The target is a DUF4198 domain-containing protein from Archaea.

Target sequence: MTKIYQGVVGLEIRLDTCQDLAGATSMKIMVQKPDGAEAEWMAAQYNSTMIYYVTVDGDLAESGNYILQSSVEWGNASRHLGESVMLKVYRPYE

Starting nanobody, numbered sequentially along the chain: DVQLQESGGGLVQAGGSLRLSCAASGSISSFMDVGWWRQAPGKEREFVARINLFGGTYLADSVKGRFTISIDSAENTLALQMNRLKPEDTAVYYCFAIDHREYWGQGTQVTVSS

Predicted structure:
């Protein structure tokens, strides 16, 4: 059980979509940052229901609460949004 | 800045086999996702197969049991072994990779004659 500190790179984030990912044409993680800015991270398939993303510089630059939500599409315009989850990112020494 | 180049396409009779390769300018095994998509004339691009960073493989139902995807670390290539080919497999096949951007090859034509 480890706190996540701002600026960390190489953090593997996994989200369970609770959907069978067979045939998915797009897998993304929608991100609302602590300042309210929005981003989309291009995700990859971890297993039959989970997607994942590995963070790079800038992705977790702010401390605070990041709201993450999976977005999966299948080629016939089917789309599923997963449950929102919160990732708390701490300032150094907290 | 990553370049992907497919090879191995061609004309083959139904029931035959073909092996596609994709060479990458960076390490092929370091992508979060590498794989193959295909596009037949007049159709949308469709998923064929992928390998994730952990070596897990996933194939479309239409090719399961006939196609195998693999990485050759020594050659730094992604391969697609296609067996028991059908005319429906006729398409341009694209190599695809993700780390934080999408990368696509130029495509290689596979034609399966009846």
């Amino acid at each position: 059980m480890t706190k996540i500190y701002q600026g960390v790179v190489g953090l593997e984030i996994r989200l369970d979509t609770c959907q069978d990912l067979a045939g998915a044409t797009s897998m993304k993680i929608m991100v609302q940052k602590p300042d309210g800015a929005e981003a989309e991270w291009m995700a990859a398939q971890y297993n039959s229901t989970m997607i994942y993303y590995v963070t790079v510089d800038g992705d977790l630059a702010e401390s605070g609460n990041y709201i993450l939500q999976s977005s999966v599409e299948w080629g016939n315009a089917s789309r599923h949004l997963g449950e929102s989850v919160m990732l708390k990112v701490y300032r150094p020494y907290e | 800045d990553v370049q992907l180049q497919e090879s191995g396409g061609g004309l083959v009779q139904a029931g035959g086999s073909l092996r596609l390769s994709c060479a990458a300018s960076g390490s092929i095994s370091s992508f979060m996702d590498v794989g193959w998509w295909r596009q037949a004339p007049g159709k949308e691009r469709e998923f064929v197969a992928r390998i994730n960073l952990f070596g897990g493989t996933y194939l479309a139902d239409s090719v399961k049991g006939r196609f195998t995807i693999s990485i050759d670390s020594a050659e730094n290539t992604l391969a697609l072994q296609m067996n028991r080919l059908k005319p429906e497999d006729t398409a341009v096949y694209y190599c695809f990779a993700i780390d934080h951007r999408e990368y696509w090859g130029q495509g290689t034509q596979v034609t399966v004659s009846s």

All structures here were modeled, so every effect on binding is a prediction rather than a measurement.

## Mutant 1: positions 33 and 101

D33->S in CDR1 and R101->L in CDR3 gave a large predicted loss. In the starting design, D33 rested against target A44, while R101 only grazed target M42. The mutant could not be placed reliably, leaving the cause unclear, and was discarded.

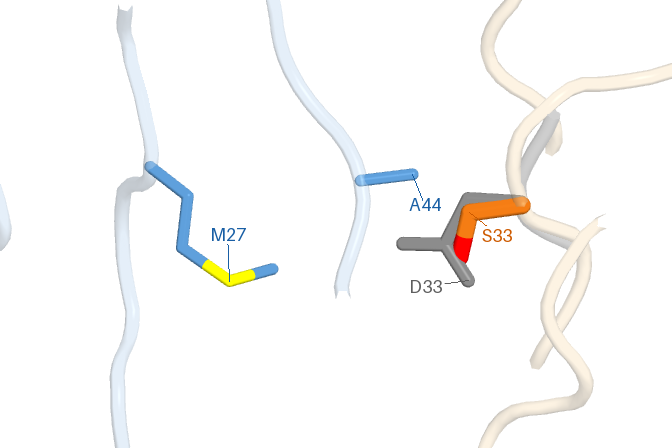
D33->S is overlaid on the earlier pose near target M27 and A44, with the old side chain gray, the new one orange and target residues blue. Only one of the repeated predictions is pictured each time, with dashes for its possible hydrogen bonds; a bond that most other predictions lack is treated as absent in the text.

## Mutant 2: positions 50 and 58

With R50->K and Y58->F in CDR2, predicted affinity increased sharply. R50 had reached the backbone of target A24 and leaned on target M27; K50 instead packed against and hydrogen-bonded to target Q45. F58 lacked tyrosine's hydrogen bond to the target Y46 backbone but lay against target Q45 and N47.

Binder D33 also gained a bond to the target Q45 backbone, while binder H100 lost one to target Y53. Concentrating contacts around that glutamine may explain the gain. This became the current lead.

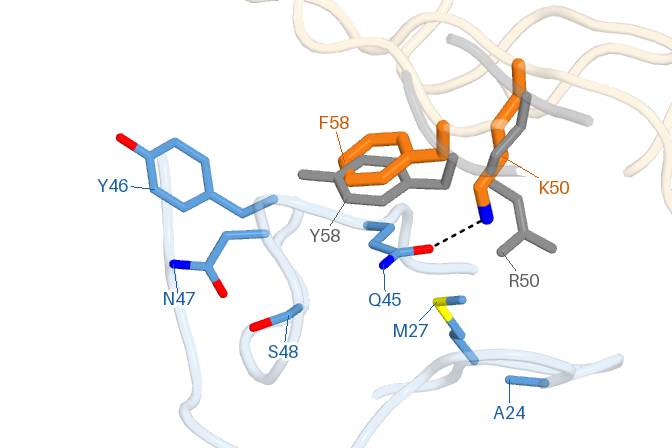
R50->K and Y58->F are shown with target A24, M27 and Q45 through S48.

## Mutant 3: position 53

L53->R in CDR2 left predicted affinity essentially unchanged. Arginine kept the backbone hydrogen bond to target Y52, which needs no particular side chain, but both it and binder N52 stopped packing on that tyrosine. The current lead stayed.

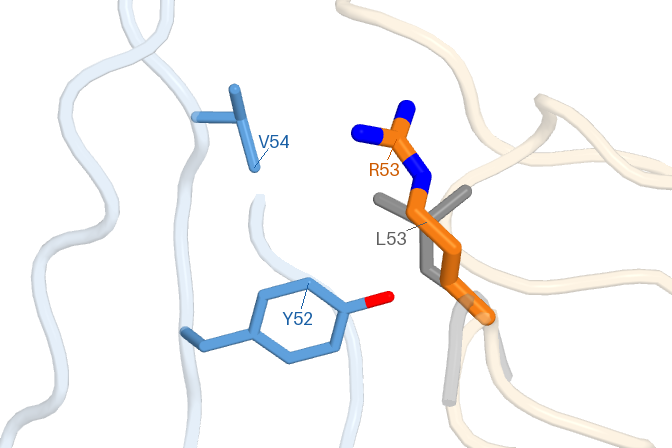
L53->R is shown with target Y52 and V54.

## Mutant 4: positions 33 and 53

D33->F and L53->N were expected to hurt badly, and were dropped. D33 had engaged target A44 and the Q45 backbone, and L53 had met target Y52. No dependable pose emerged, though a bulky ring unable to replace aspartate's hydrogen bond was a plausible liability.

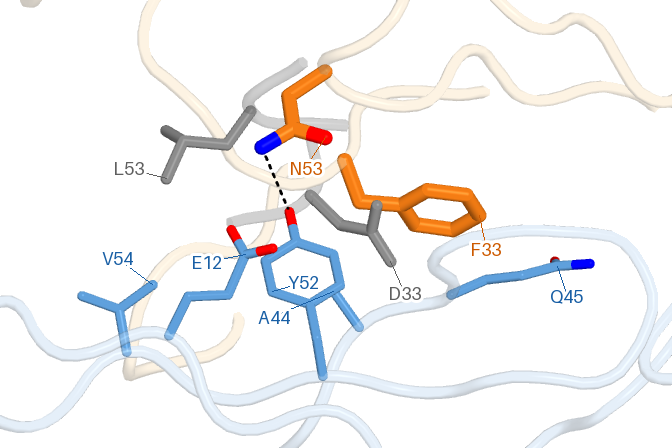
D33->F and L53->N are shown with target E12, A44, Q45, Y52 and V54.

## Mutant 5: positions 56 and 98

G56->D in CDR2 and I98->L in CDR3 produced a predicted gain. Position 56 went from no stable contact to brushing target Y46. I98 had packed on target M42, and leucine, branching farther from the backbone, also reached target A44. The wider nonpolar contact may have outweighed the loss of binder D33's hydrogen bond, although neither mutation was tested alone. Both entered the current lead.

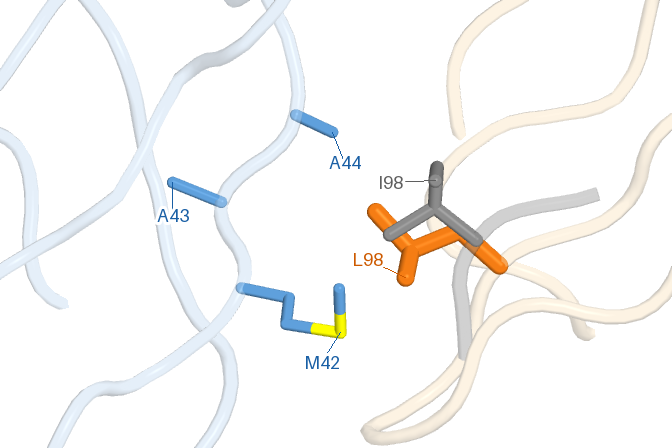
I98->L is shown with target M42, A43 and A44.

## Mutant 6: position 33

D33->E was expected to help. Glutamate kept the packing on target A44 and restored the hydrogen bond to the target Q45 backbone, probably because its extra methylene gave the carboxylate more reach. It was carried forward.

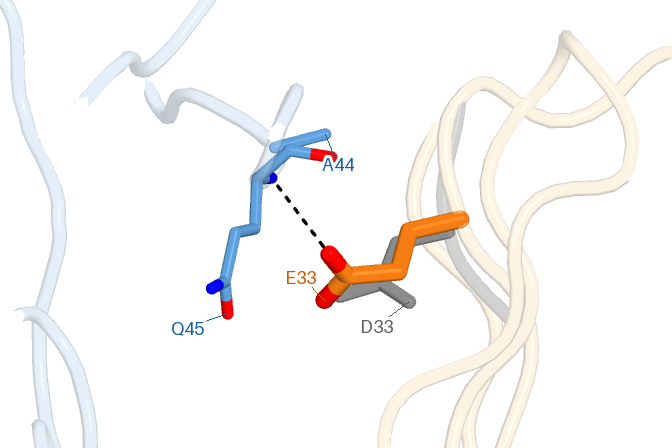
D33->E is shown with target A44 and Q45.

## Mutant 7: positions 50 and 58

Predicted affinity fell steeply with K50->H and F58->I. H50 still bonded to and packed on target Q45, and I58 still touched target Q45 and N47, so the contacts did not account for the drop. The current lead retained lysine and phenylalanine.

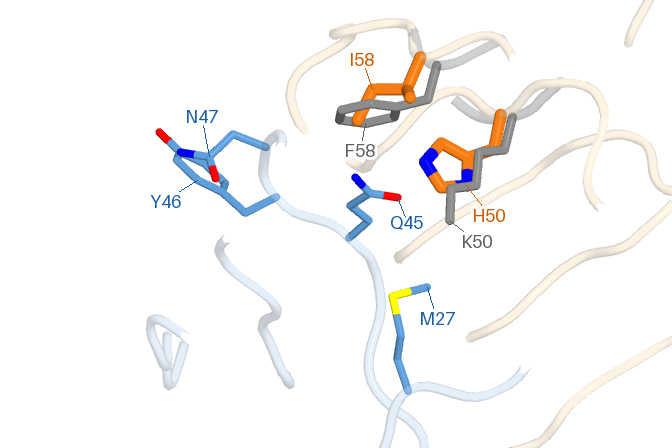
K50->H and F58->I are shown with target M27, Q45, Y46 and N47.

## Mutant 8: positions 53 and 54

Pairing L53->R with F54->Y in CDR2 increased predicted affinity. Like leucine, R53 packed on target Y52 and bonded to it through the backbone, but it added a salt bridge to target E12 and contact with target V54. Binder Y54 kept phenylalanine's packing on target E12 and Y46, gave up target Y52, and hydrogen-bonded to target E12 and R14. Binder M32 also reached target A44.

Arginine had brought no benefit in mutant 3, so the new hydroxyl may have helped organize this polar network. The pair became the current lead.

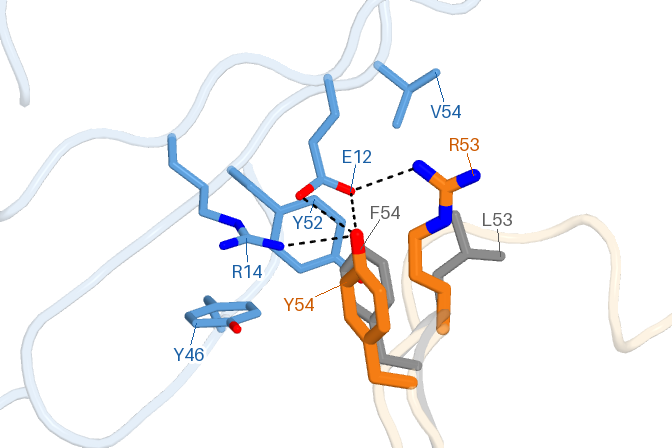
L53->R and F54->Y are shown with target E12, R14, Y46, Y52 and V54.

## Mutant 9: positions 54 and 56

A predicted loss followed Y54->F and D56->L. Phenylalanine regained packing on target Y52 but forfeited the bonds to target E12 and R14, and binder N52 and R53 lost some packing. L56, like aspartate, merely skimmed target Y46, making the missing hydroxyl the likelier cause. Neither mutation was kept.

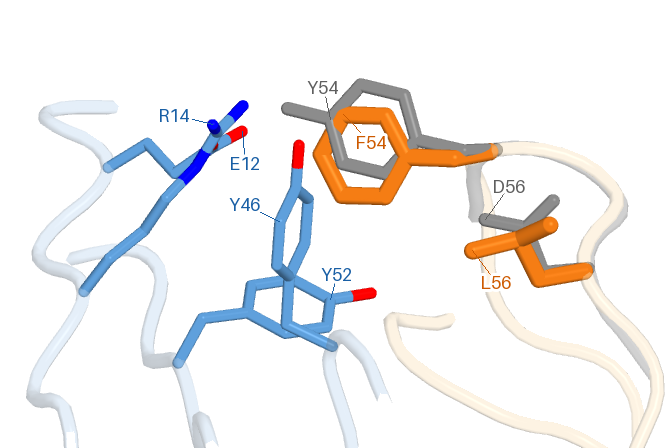
Y54->F and D56->L are shown with target E12, R14, Y46 and Y52.

## Mutant 10: positions 53 and 98

R53->Y with L98->R decreased predicted affinity. Tyrosine kept only the backbone bond to target Y52, losing the salt bridge and packing. R98 touched only target M42, where leucine had by now covered M42 through A44, suggesting that charge suited this nonpolar patch poorly. New packing of binder W37 on target T25 and binder Y54 on target Y52 did not compensate, and the current lead stood.

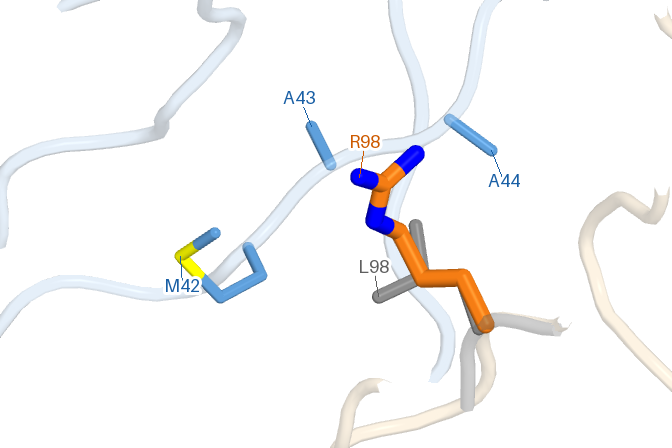
L98->R is shown with target M42, A43 and A44.

## Mutant 11: positions 33 and 58

E33->W and F58->Q brought a severe predicted loss and were set aside. They removed the carboxylate that bonded to the target Q45 backbone and the ring lying against target Q45 and N47. The resulting pose was too uncertain to show which mattered more.

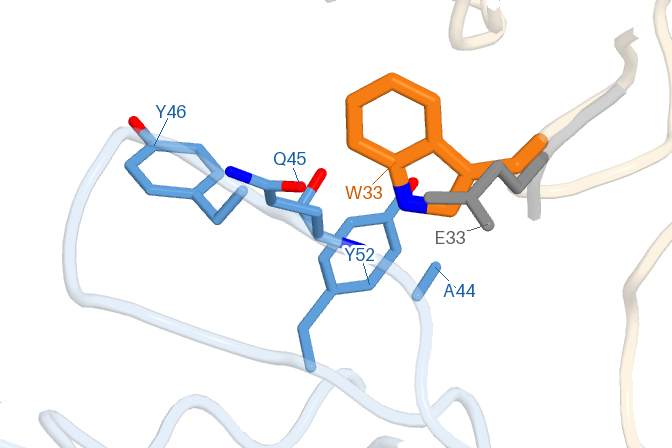
E33->W is overlaid on the earlier pose near target A44, Q45, Y46 and Y52.

## Mutant 12: position 53

R53->K made no appreciable difference to predicted affinity. Lysine preserved the salt bridge to target E12 and both interactions with target Y52, losing only target V54. Either long, positive side chain appeared adequate, and arginine remained.

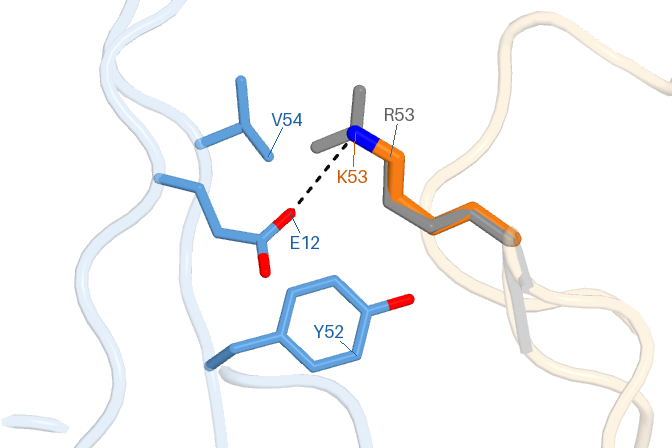
R53->K is shown with target E12, Y52 and V54.

## Mutant 13: positions 33 and 52

For E33->D with N52->Q in CDR2, predicted affinity decreased greatly. D33 lost the bond to the target Q45 backbone and scarcely reached target A44. N52 had bonded to the backbones of target Q45 and Y46 and packed on target Y52; the longer glutamine bonded only to target Q45. Binder M32 shifted toward target A43, losing its bond to target Y52 and its packing on target Y53 and V54. Side-chain length seemed important here, and the mutant was rejected.

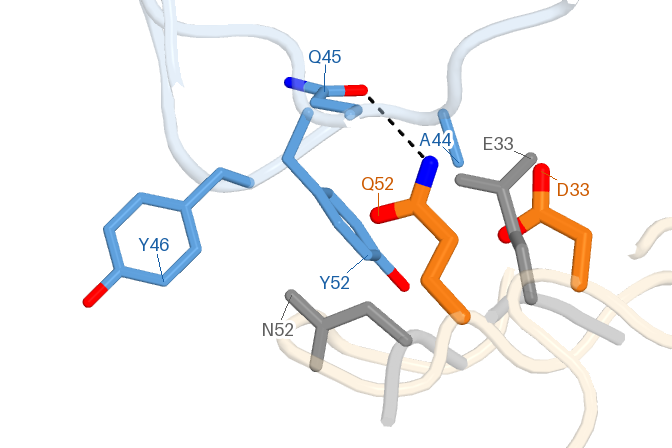
E33->D and N52->Q are shown with target A44, Q45, Y46 and Y52.

## Mutant 14: positions 98 and 102

L98->F and E102->S, both in CDR3, were expected to hurt. F98 covered target M42 through A44 as leucine had, but the short serine lost glutamate's packing on target M42. Binder R53 lost its backbone bond, and binder M32 and N52 lost some packing, despite new contacts from binder Y54 and H100. Either mutation could have caused the shift, and neither was adopted.

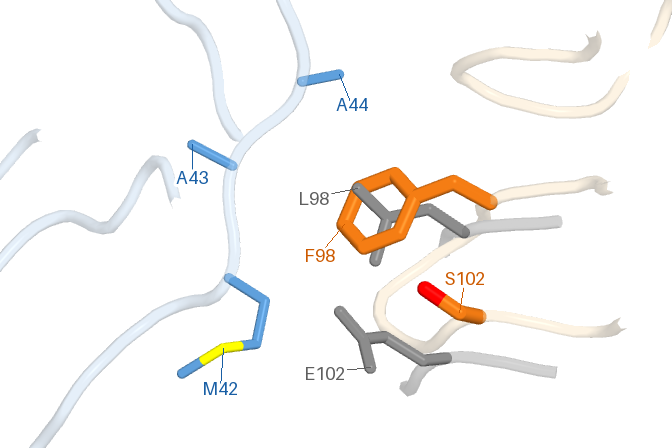
L98->F and E102->S are shown with target M42, A43 and A44.

## Mutant 15: positions 50 and 52

The predicted loss from K50->L and N52->Y was large. Leucine could not supply lysine's hydrogen bond to target Q45, and tyrosine was probably too bulky for asparagine's place beside the target Q45 and Y46 backbone. No trustworthy pose was available to check this, and the current lead held.

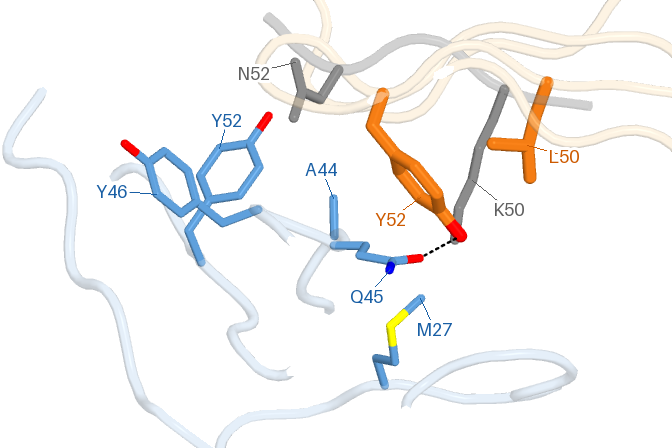
K50->L and N52->Y are shown with target M27, A44, Q45, Y46 and Y52.

## Mutant 16: positions 52 and 54

N52->G and Y54->R lowered predicted affinity substantially. Glycine lost both bonds to the target Q45 and Y46 backbone and hardly met target Y52. R54 kept packing on target Y46 and formed a salt bridge to target E12, but put positive charge near target R14, likely a poorer match than a hydroxyl that bonded to both. The pair was abandoned.

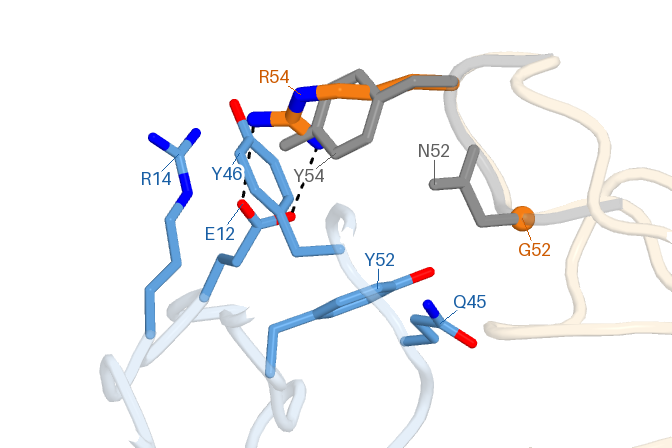
N52->G and Y54->R are shown with target E12, R14, Q45, Y46 and Y52.

## Mutant 17: position 98

L98->M was expected neither to help nor to hurt. Methionine, similarly sized and nonpolar, covered the same target stretch from M42 to A44. Leucine stayed.

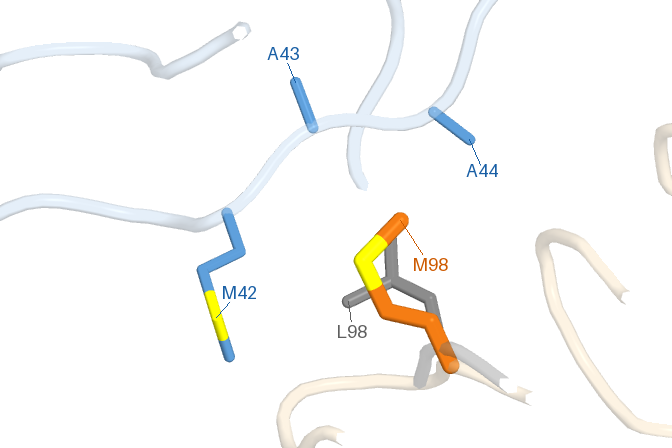
L98->M is shown with target M42, A43 and A44.

## What the predictions favor

Mutant 8 was the best design, with a confidently modeled interface and a large predicted gain over the start. It carried D33->E, R50->K, L53->R, F54->Y, G56->D, Y58->F and I98->L.

Final sequence: DVQLQESGGGLVQAGGSLRLSCAASGSISSFMEVGWWRQAPGKEREFVAKINRYGDTFLADSVKGRFTISIDSAENTLALQMNRLKPEDTAVYYCFALDHREYWGQGTQVTVSS

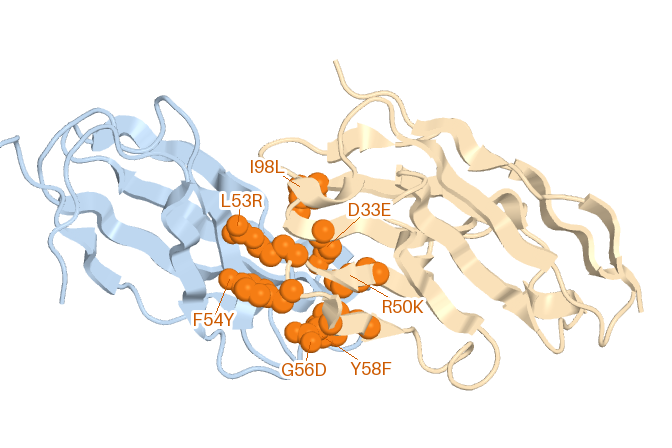
The final complex is shown with the target pale blue, the binder pale orange and side chains that differ from the start as orange spheres.

At the target loop from A44 to N47, the predictions favor well-fitted hydrogen-bonding side chains in binder E33, K50 and N52, with the F58 ring alongside. At target E12 and R14, they favor binder tyrosine at 54 beside arginine or lysine at 53. Target M42 through A44 suits leucine or methionine at binder 98, with E102 nearby. Binder M32 and H100, never varied, cover target Y52 through V54 and target Y53 and V56, respectively.

The predictions argue against bulky aromatics at binder 33, replacing binder N52, K50 or F58, and positive charge at binder 54 or 98. These cautions all come from paired mutations, so individual blame remains uncertain.